Mutations in a minibinder against the cyanophage Pam3 baseplate plug gp18

A tryptophan in a loop near the end of the target chain marks this site, beside nonpolar strand residues and an acidic loop. The target is the cyanophage baseplate Pam3 plug gp18 domain-containing protein, and the binder is a helical protein of 85 residues. All structures and outcomes here are computed predictions, not laboratory measurements.

Target sequence: MQTIPLQAIPNQRFSVEIAGVDWIFTLKVANQTMFCDIERDGEVLITGIRLVANTPIIPYCYLKQGINLVFLTENDALPWYEEFTKTQSLVYWSNEDGSSANKGGD

Starting binder sequence: DRPYRMLNLYAAFADSPEDKAYLKSMYDTLRDLGVTEEEAAEYTKLYQAKLIRKVKAAKTPNEPKAYIAKYYEDFLAFLKKRRAQ

Computed backbone of the complex, before any changes:
Amino acid sequence: MQTIPLQAIPNQRFSVEIAGVDWIFTLKVANQTMFCDIERDGEVLITGIRLVANTPIIPYCYLKQGINLVFLTENDALPWYEEFTKTQSLVYWSNEDGSSANKGGD
Amino acid sequence: DRPYRMLNLYAAFADSPEDKAYLKSMYDTLRDLGVTEEEAAEYTKLYQAKLIRKVKAAKTPNEPKAYIAKYYEDFLAFLKKRRAQ
Repeated sequence: MQTIPLQAIPNQRFSVEIAGVDWIFTLKVANQTMFCDIERDGEVLITGIRLVANTPIIPYCYLKQGINLVFLTENDALPWYEEFTKTQSLVYWSNEDGSSANKGGD
Repeated sequence: DRPYRMLNLYAAFADSPEDKAYLKSMYDTLRDLGVTEEEAAEYTKLYQAKLIRKVKAAKTPNEPKAYIAKYYEDFLAFLKKRRAQ
């Protein structure tokens, strides 16, 4: 399980290599709420998704790669950039565990 | 919706049929108990920070599943005690 380092700033765009593939995240603020755009391998997966606490960012039906992305927060506080260097963390992990050859139905 | 947020986090770590069956049983139990927003918010305010810190410190995805399962079982005990008053 890996932590993606974030800056405590309202808007940021960065890339992370996950399982050999480039992911690009855009975090942004609108109306005192944070939103995210996600690109994977040059393809837009989702735009303008509202960030929520302790819940997968990408709904299960859109993510076929077995990569989980979650903002971990305390007391279900909404993700907010001032907390990214304090109590809030963006984490990811793969569900793959050594049986990837037989993981057709995950 | 707040009563089920913990289960959304568990769902992110669930990767076996057994985990998914357990997840379903947790969901059904909370629904059948009619857990209120107030009850969930009260428990979350008291205990979620400790759970989240343990999840952040986890090295493998299996540890968070165990932590959330225990947190859920303790929530059921909390509800029983609170509702008996």

Initially, the binder's first and fourth helices meet the tryptophan, target W93, while its third helix runs along target L72 to D76. Each trial mutates the parent sequence, the best binder design up to that point.

In trial 1, Q48L+I52A+V55A is predicted to weaken binding greatly. In the parent's third helix, Q48 hydrogen bonds to target D76 and the backbone of N75 and D76, while I52 and V55 cover target L72. The variant has no reliable placement. Leucine cannot form those bonds and alanines offer less nonpolar surface, but the effects cannot be separated.

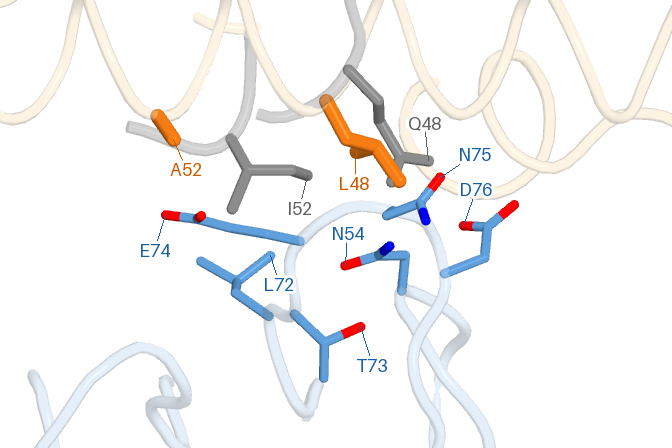
Q48L and I52A laid onto the parent's pose near target L72 to D76, with old side chains gray, new ones orange and target residues blue. In every panel, a dashed line is a polar contact in that particular model; the text counts only contacts that most of the models share.

Trial 2 compares K20Y+A49S+K56N with the parent sequence, and the better predicted binder is the parent. Binder position 20 stays clear of the target, and S49 meets target E74 as alanine does. N56 still touches target L72 but exchanges lysine's hydrogen bond to the T87 backbone for one to S89. Shorter reach may matter, although no mutation is isolated.

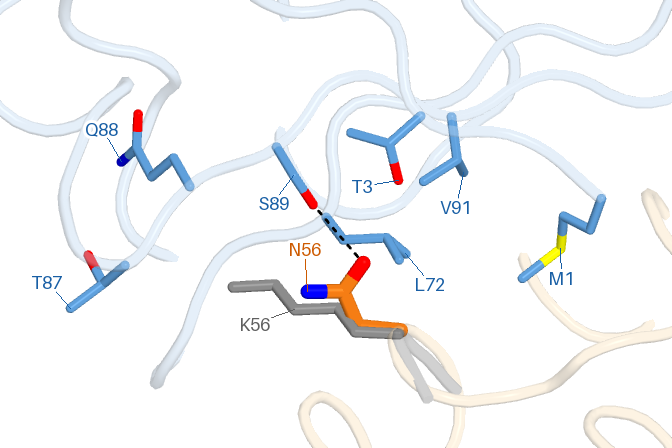
K56N beside target L72, T87 and S89.

In trial 3, the L9P variant is expected to show far weaker binding than the parent. L9, in the first helix, rests against target N54, V70 and L72, whereas the variant finds no dependable pose. Proline probably both removes this packing and distorts the helix, since it lacks a backbone amide hydrogen.

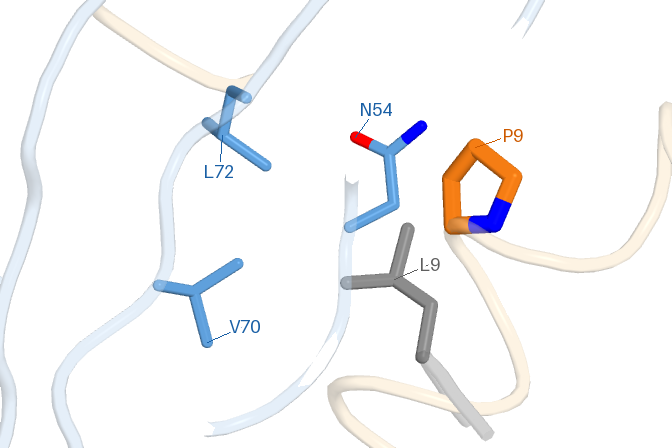
L9P beside target N54, V70 and L72.

In trial 4, the Q48E variant is predicted to bind much less avidly than the parent. The hydrogen bonds of Q48 to target N75 and D76 give way to an uncertain complex. Glutamate has nearly glutamine's shape, which suggests a chemical cause: it replaces a hydrogen bond donor with a negative charge beside target E74 and D76.

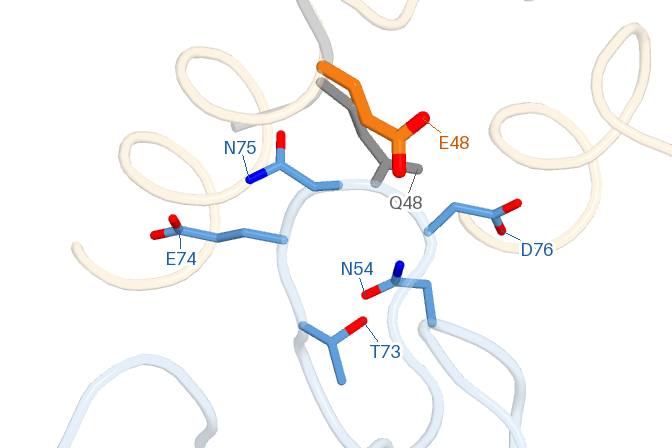
Q48E facing target E74, N75 and D76.

In trial 5, R53Q leaves predicted binding essentially unchanged. R53, in the third helix, forms a salt bridge with target E74, which glutamine only grazes. The charge pair seems dispensable, perhaps because water competes for both partners. The parent keeps R53.

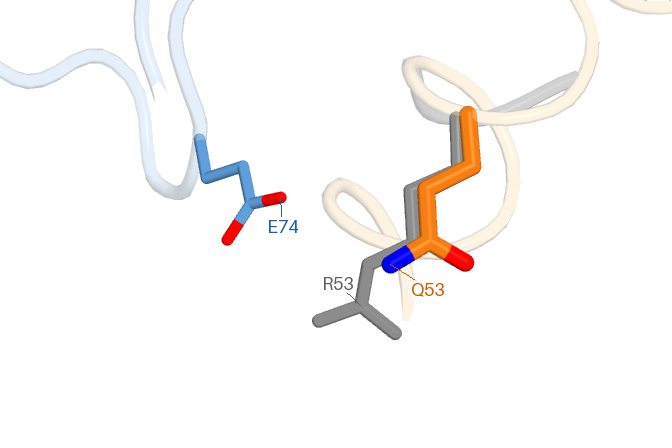
R53Q opposite target E74.

Trial 6 sets I52V against the parent sequence, and the prediction favors the parent. Valine touches target L72 and T73 just as isoleucine does, but with one carbon fewer it may fill the space less well. Elsewhere, binder R5 trades its salt bridge with target D76 for a hydrogen bond to T55, and binder K56 gains one to target S89.

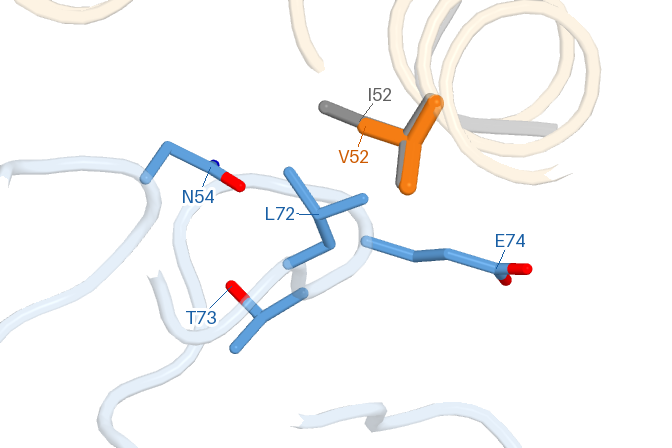
I52V against target L72 and T73.

In trial 7, the P61I variant is expected to show stronger binding than the parent. In the fourth helix, proline contacts only target W93, while isoleucine also reaches D97 and G98. The branched nonpolar side chain plausibly covers this region better, and the gain comes even though binder R5 loses its salt bridge with target D76. P61I joins the parent sequence.

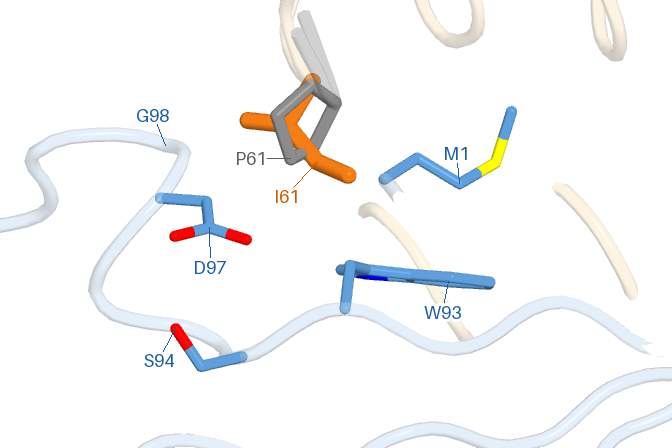
P61I near target W93, D97 and G98.

In trial 8, the M6Q+Q48T+A49N variant is predicted to bind far less avidly than the parent. The pose shifts, and Q6 only skims target N54, which methionine packs against. T48 forms none of glutamine's hydrogen bonds, while N49 gains bonds to target N75. Threonine may be too short for the acidic loop, an inference that fits trial 4 in making Q48 important but is not tested alone.

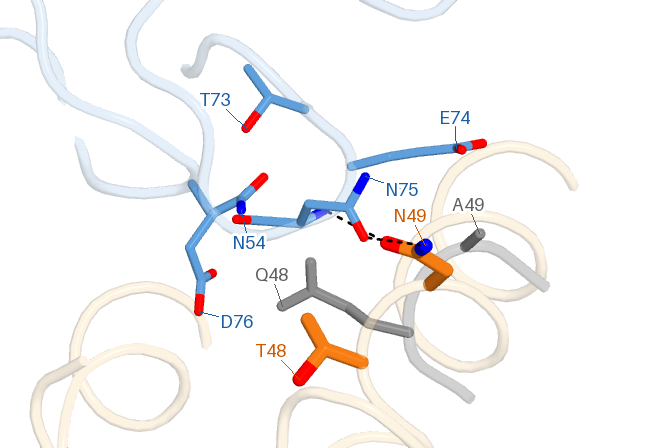
Q48T and A49N along target E74, N75 and D76.

In trial 9, A11M is predicted to make little difference to binding. Neither side chain at this first-helix position holds a steady contact with the target, so the added bulk apparently goes unused. The parent keeps A11.

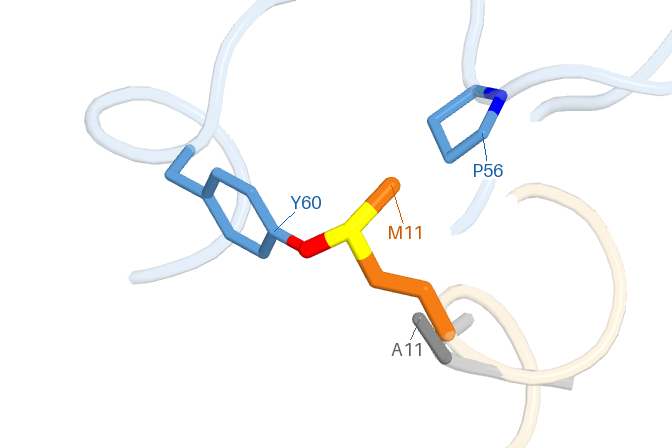
A11M with target P56 and Y60.

Trial 10 compares A12N with the parent sequence, and the parent is by far the better predicted binder. A12 lies against target P56 and W93, but the asparagine variant cannot be placed with confidence. A polar amide between these rings would probably give up water without finding adequate hydrogen bond partners.

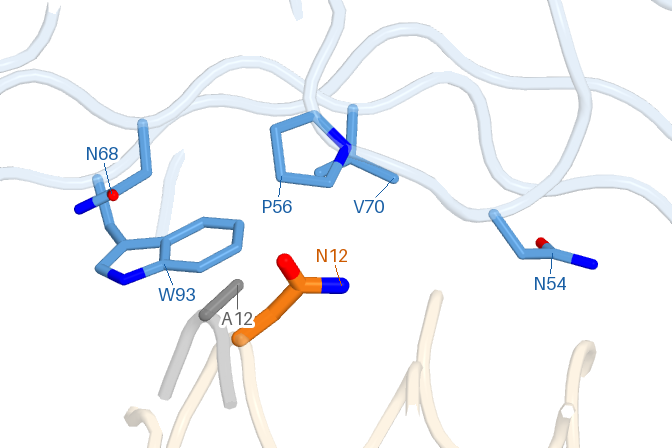
A12N among target P56, V70 and W93.

In trial 11, the I68A variant is expected to show stronger binding than the parent. Binder position 68, in the fourth helix, has no steady target contact before or after. Elsewhere, binder N8 gains a hydrogen bond to target T55 and binder K45 meets N75, while R5 loses its packing against target N54 and D76, and L9 against L72. The helices may settle differently, but the contacts do not clearly explain the gain. I68A is carried forward.

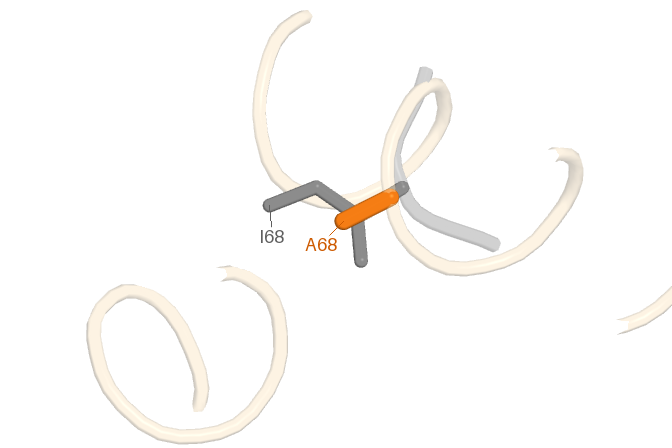
I68A, with no target residue close enough to be drawn.

In trial 12, the A12F+V55I+N62D variant is predicted to bind more avidly than the parent. Where alanine touches target P56 and W93, F12 also reaches N68, L69, V70, V91 and Y92, and its backbone hydrogen bonds to W93. I55 keeps valine's contact with target M1 but loses L72, and D62 newly brushes target S99 and S100. Binder D15 now meets target W93, and Q48 adds a bond to target N54, while binder K45 and K56 lose bonds to target N75 and S89, respectively. An aromatic ring filling a largely nonpolar pocket is a plausible explanation, though no variant isolates it. All three mutations enter the parent sequence.

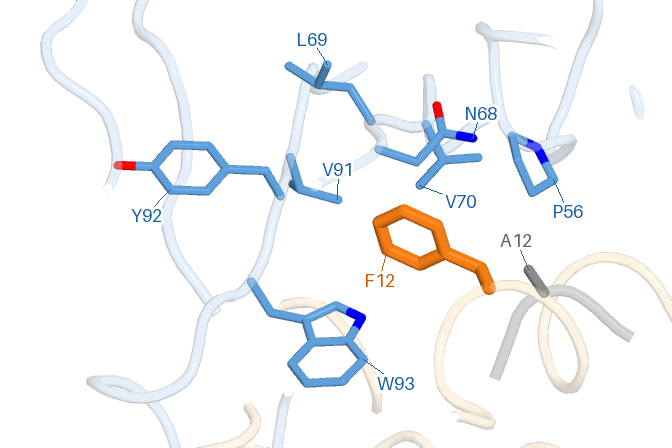
A12F among target P56, N68, L69, V70, V91, Y92 and W93.

In trial 13, R5T+K45A+A49Y leaves predicted binding about where it is. By now R5 only grazes target T55 and D76, and threonine loses even that. Binder position 45 skims target N75 with either side chain, and Y49 lies against target E74 as alanine does. These positions appear peripheral, unless their effects cancel, and the parent is retained.

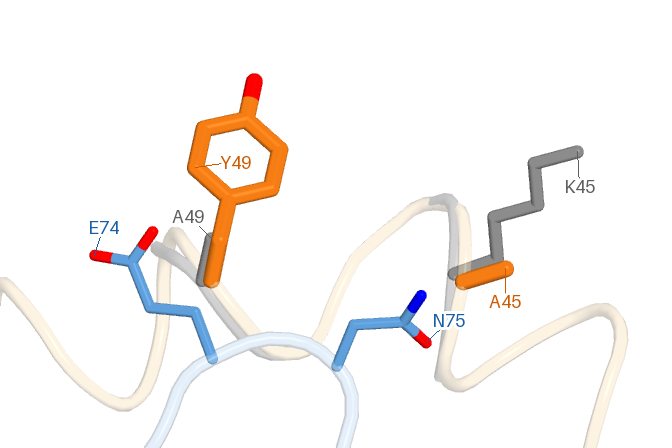
A49Y and K45A beside target E74 and N75.

Trial 14 sets R5Y+L9N+S16V against the parent sequence, and the prediction strongly favors the parent. The variant has no settled pose. Binder R5 has only marginal contacts to lose and S16 no steady ones, whereas L9 rests on target N54. A polar replacement for this leucine is the likeliest cause, though the other mutations may contribute.

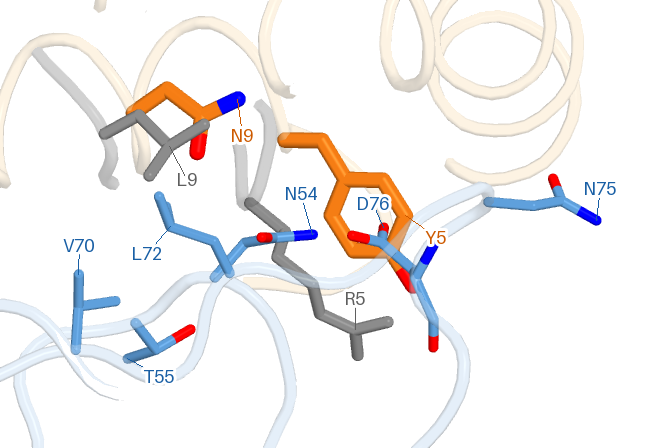
L9N and R5Y laid onto the parent's pose near target N54, T55, V70 and D76.

In trial 15, the N8D+K56M+D62R variant is expected to bind much more weakly than the parent. In the parent, N8 hydrogen bonds to target T55, K56 lies over target L72 and bonds to the T87 backbone, and D62 brushes target S99 and S100. No reliable complex emerges for the variant. Aspartate and methionine both lack the original donor groups, but every mutation also alters charge, so the cause is unresolved.

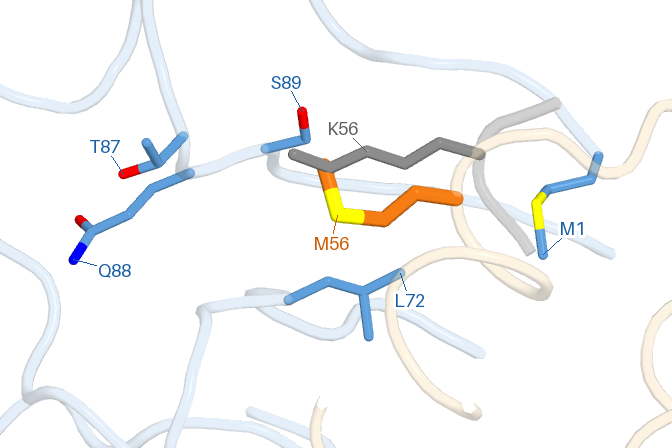
K56M near target L72, T87 and S89.

In trial 16, the F12Q+I61P+D62N variant is predicted to bind far less avidly than the parent. F12 occupies the pocket beside target W93, I61 touches target M1, W93 and D97, and D62 is marginal. The variant's placement is uncertain. It puts an amide at binder position 12, as in trial 10, and undoes the gain of trial 7, so both changes probably contribute.

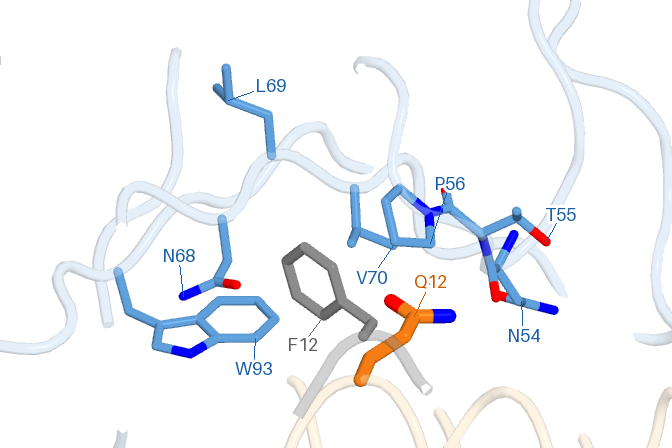
F12Q among target P56, N68, V70 and W93.

The best design overall comes from trial 12 and carries A12F+V55I+P61I+N62D+I68A. Its modelled interface is confident, and it is predicted to bind far better than the starting design.

Final binder sequence: DRPYRMLNLYAFFADSPEDKAYLKSMYDTLRDLGVTEEEAAEYTKLYQAKLIRKIKAAKTIDEPKAYAAKYYEDFLAFLKKRRAQ

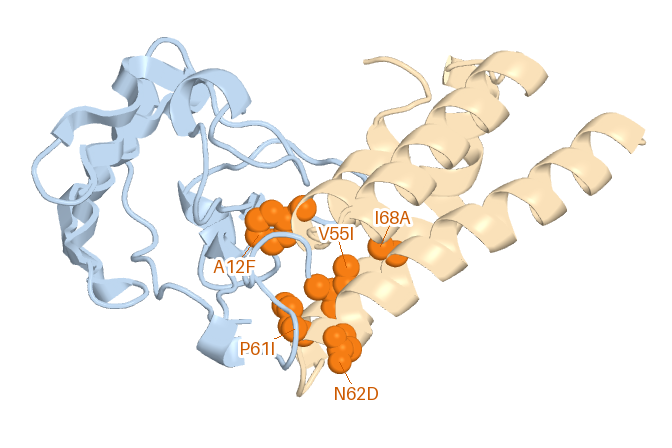
The final complex, with the target pale blue, the binder pale orange and side chains that differ from the start as orange spheres.

The predictions favor nonpolar cover around target W93: phenylalanine at binder position 12, supported by F13, and isoleucine rather than proline at 61. They also favor keeping leucine at 9 against target N54, and isoleucine rather than valine at 52 against target L72 and T73. The acidic loop is best served by glutamine at binder position 48, a neutral donor able to reach target N75 and D76. Binder N8 and K56 supply hydrogen bonds to target T55 and T87, though their support comes only from combined mutations. Away from the interface, alanine is preferred to isoleucine at binder position 68.

The salt bridges of binder R5 and R53 appear optional, and positions 11, 45 and 49 seem tolerant. The predictions argue against a polar amide at binder position 12, proline at 9, a negative charge at 48 and a shorter side chain at 52.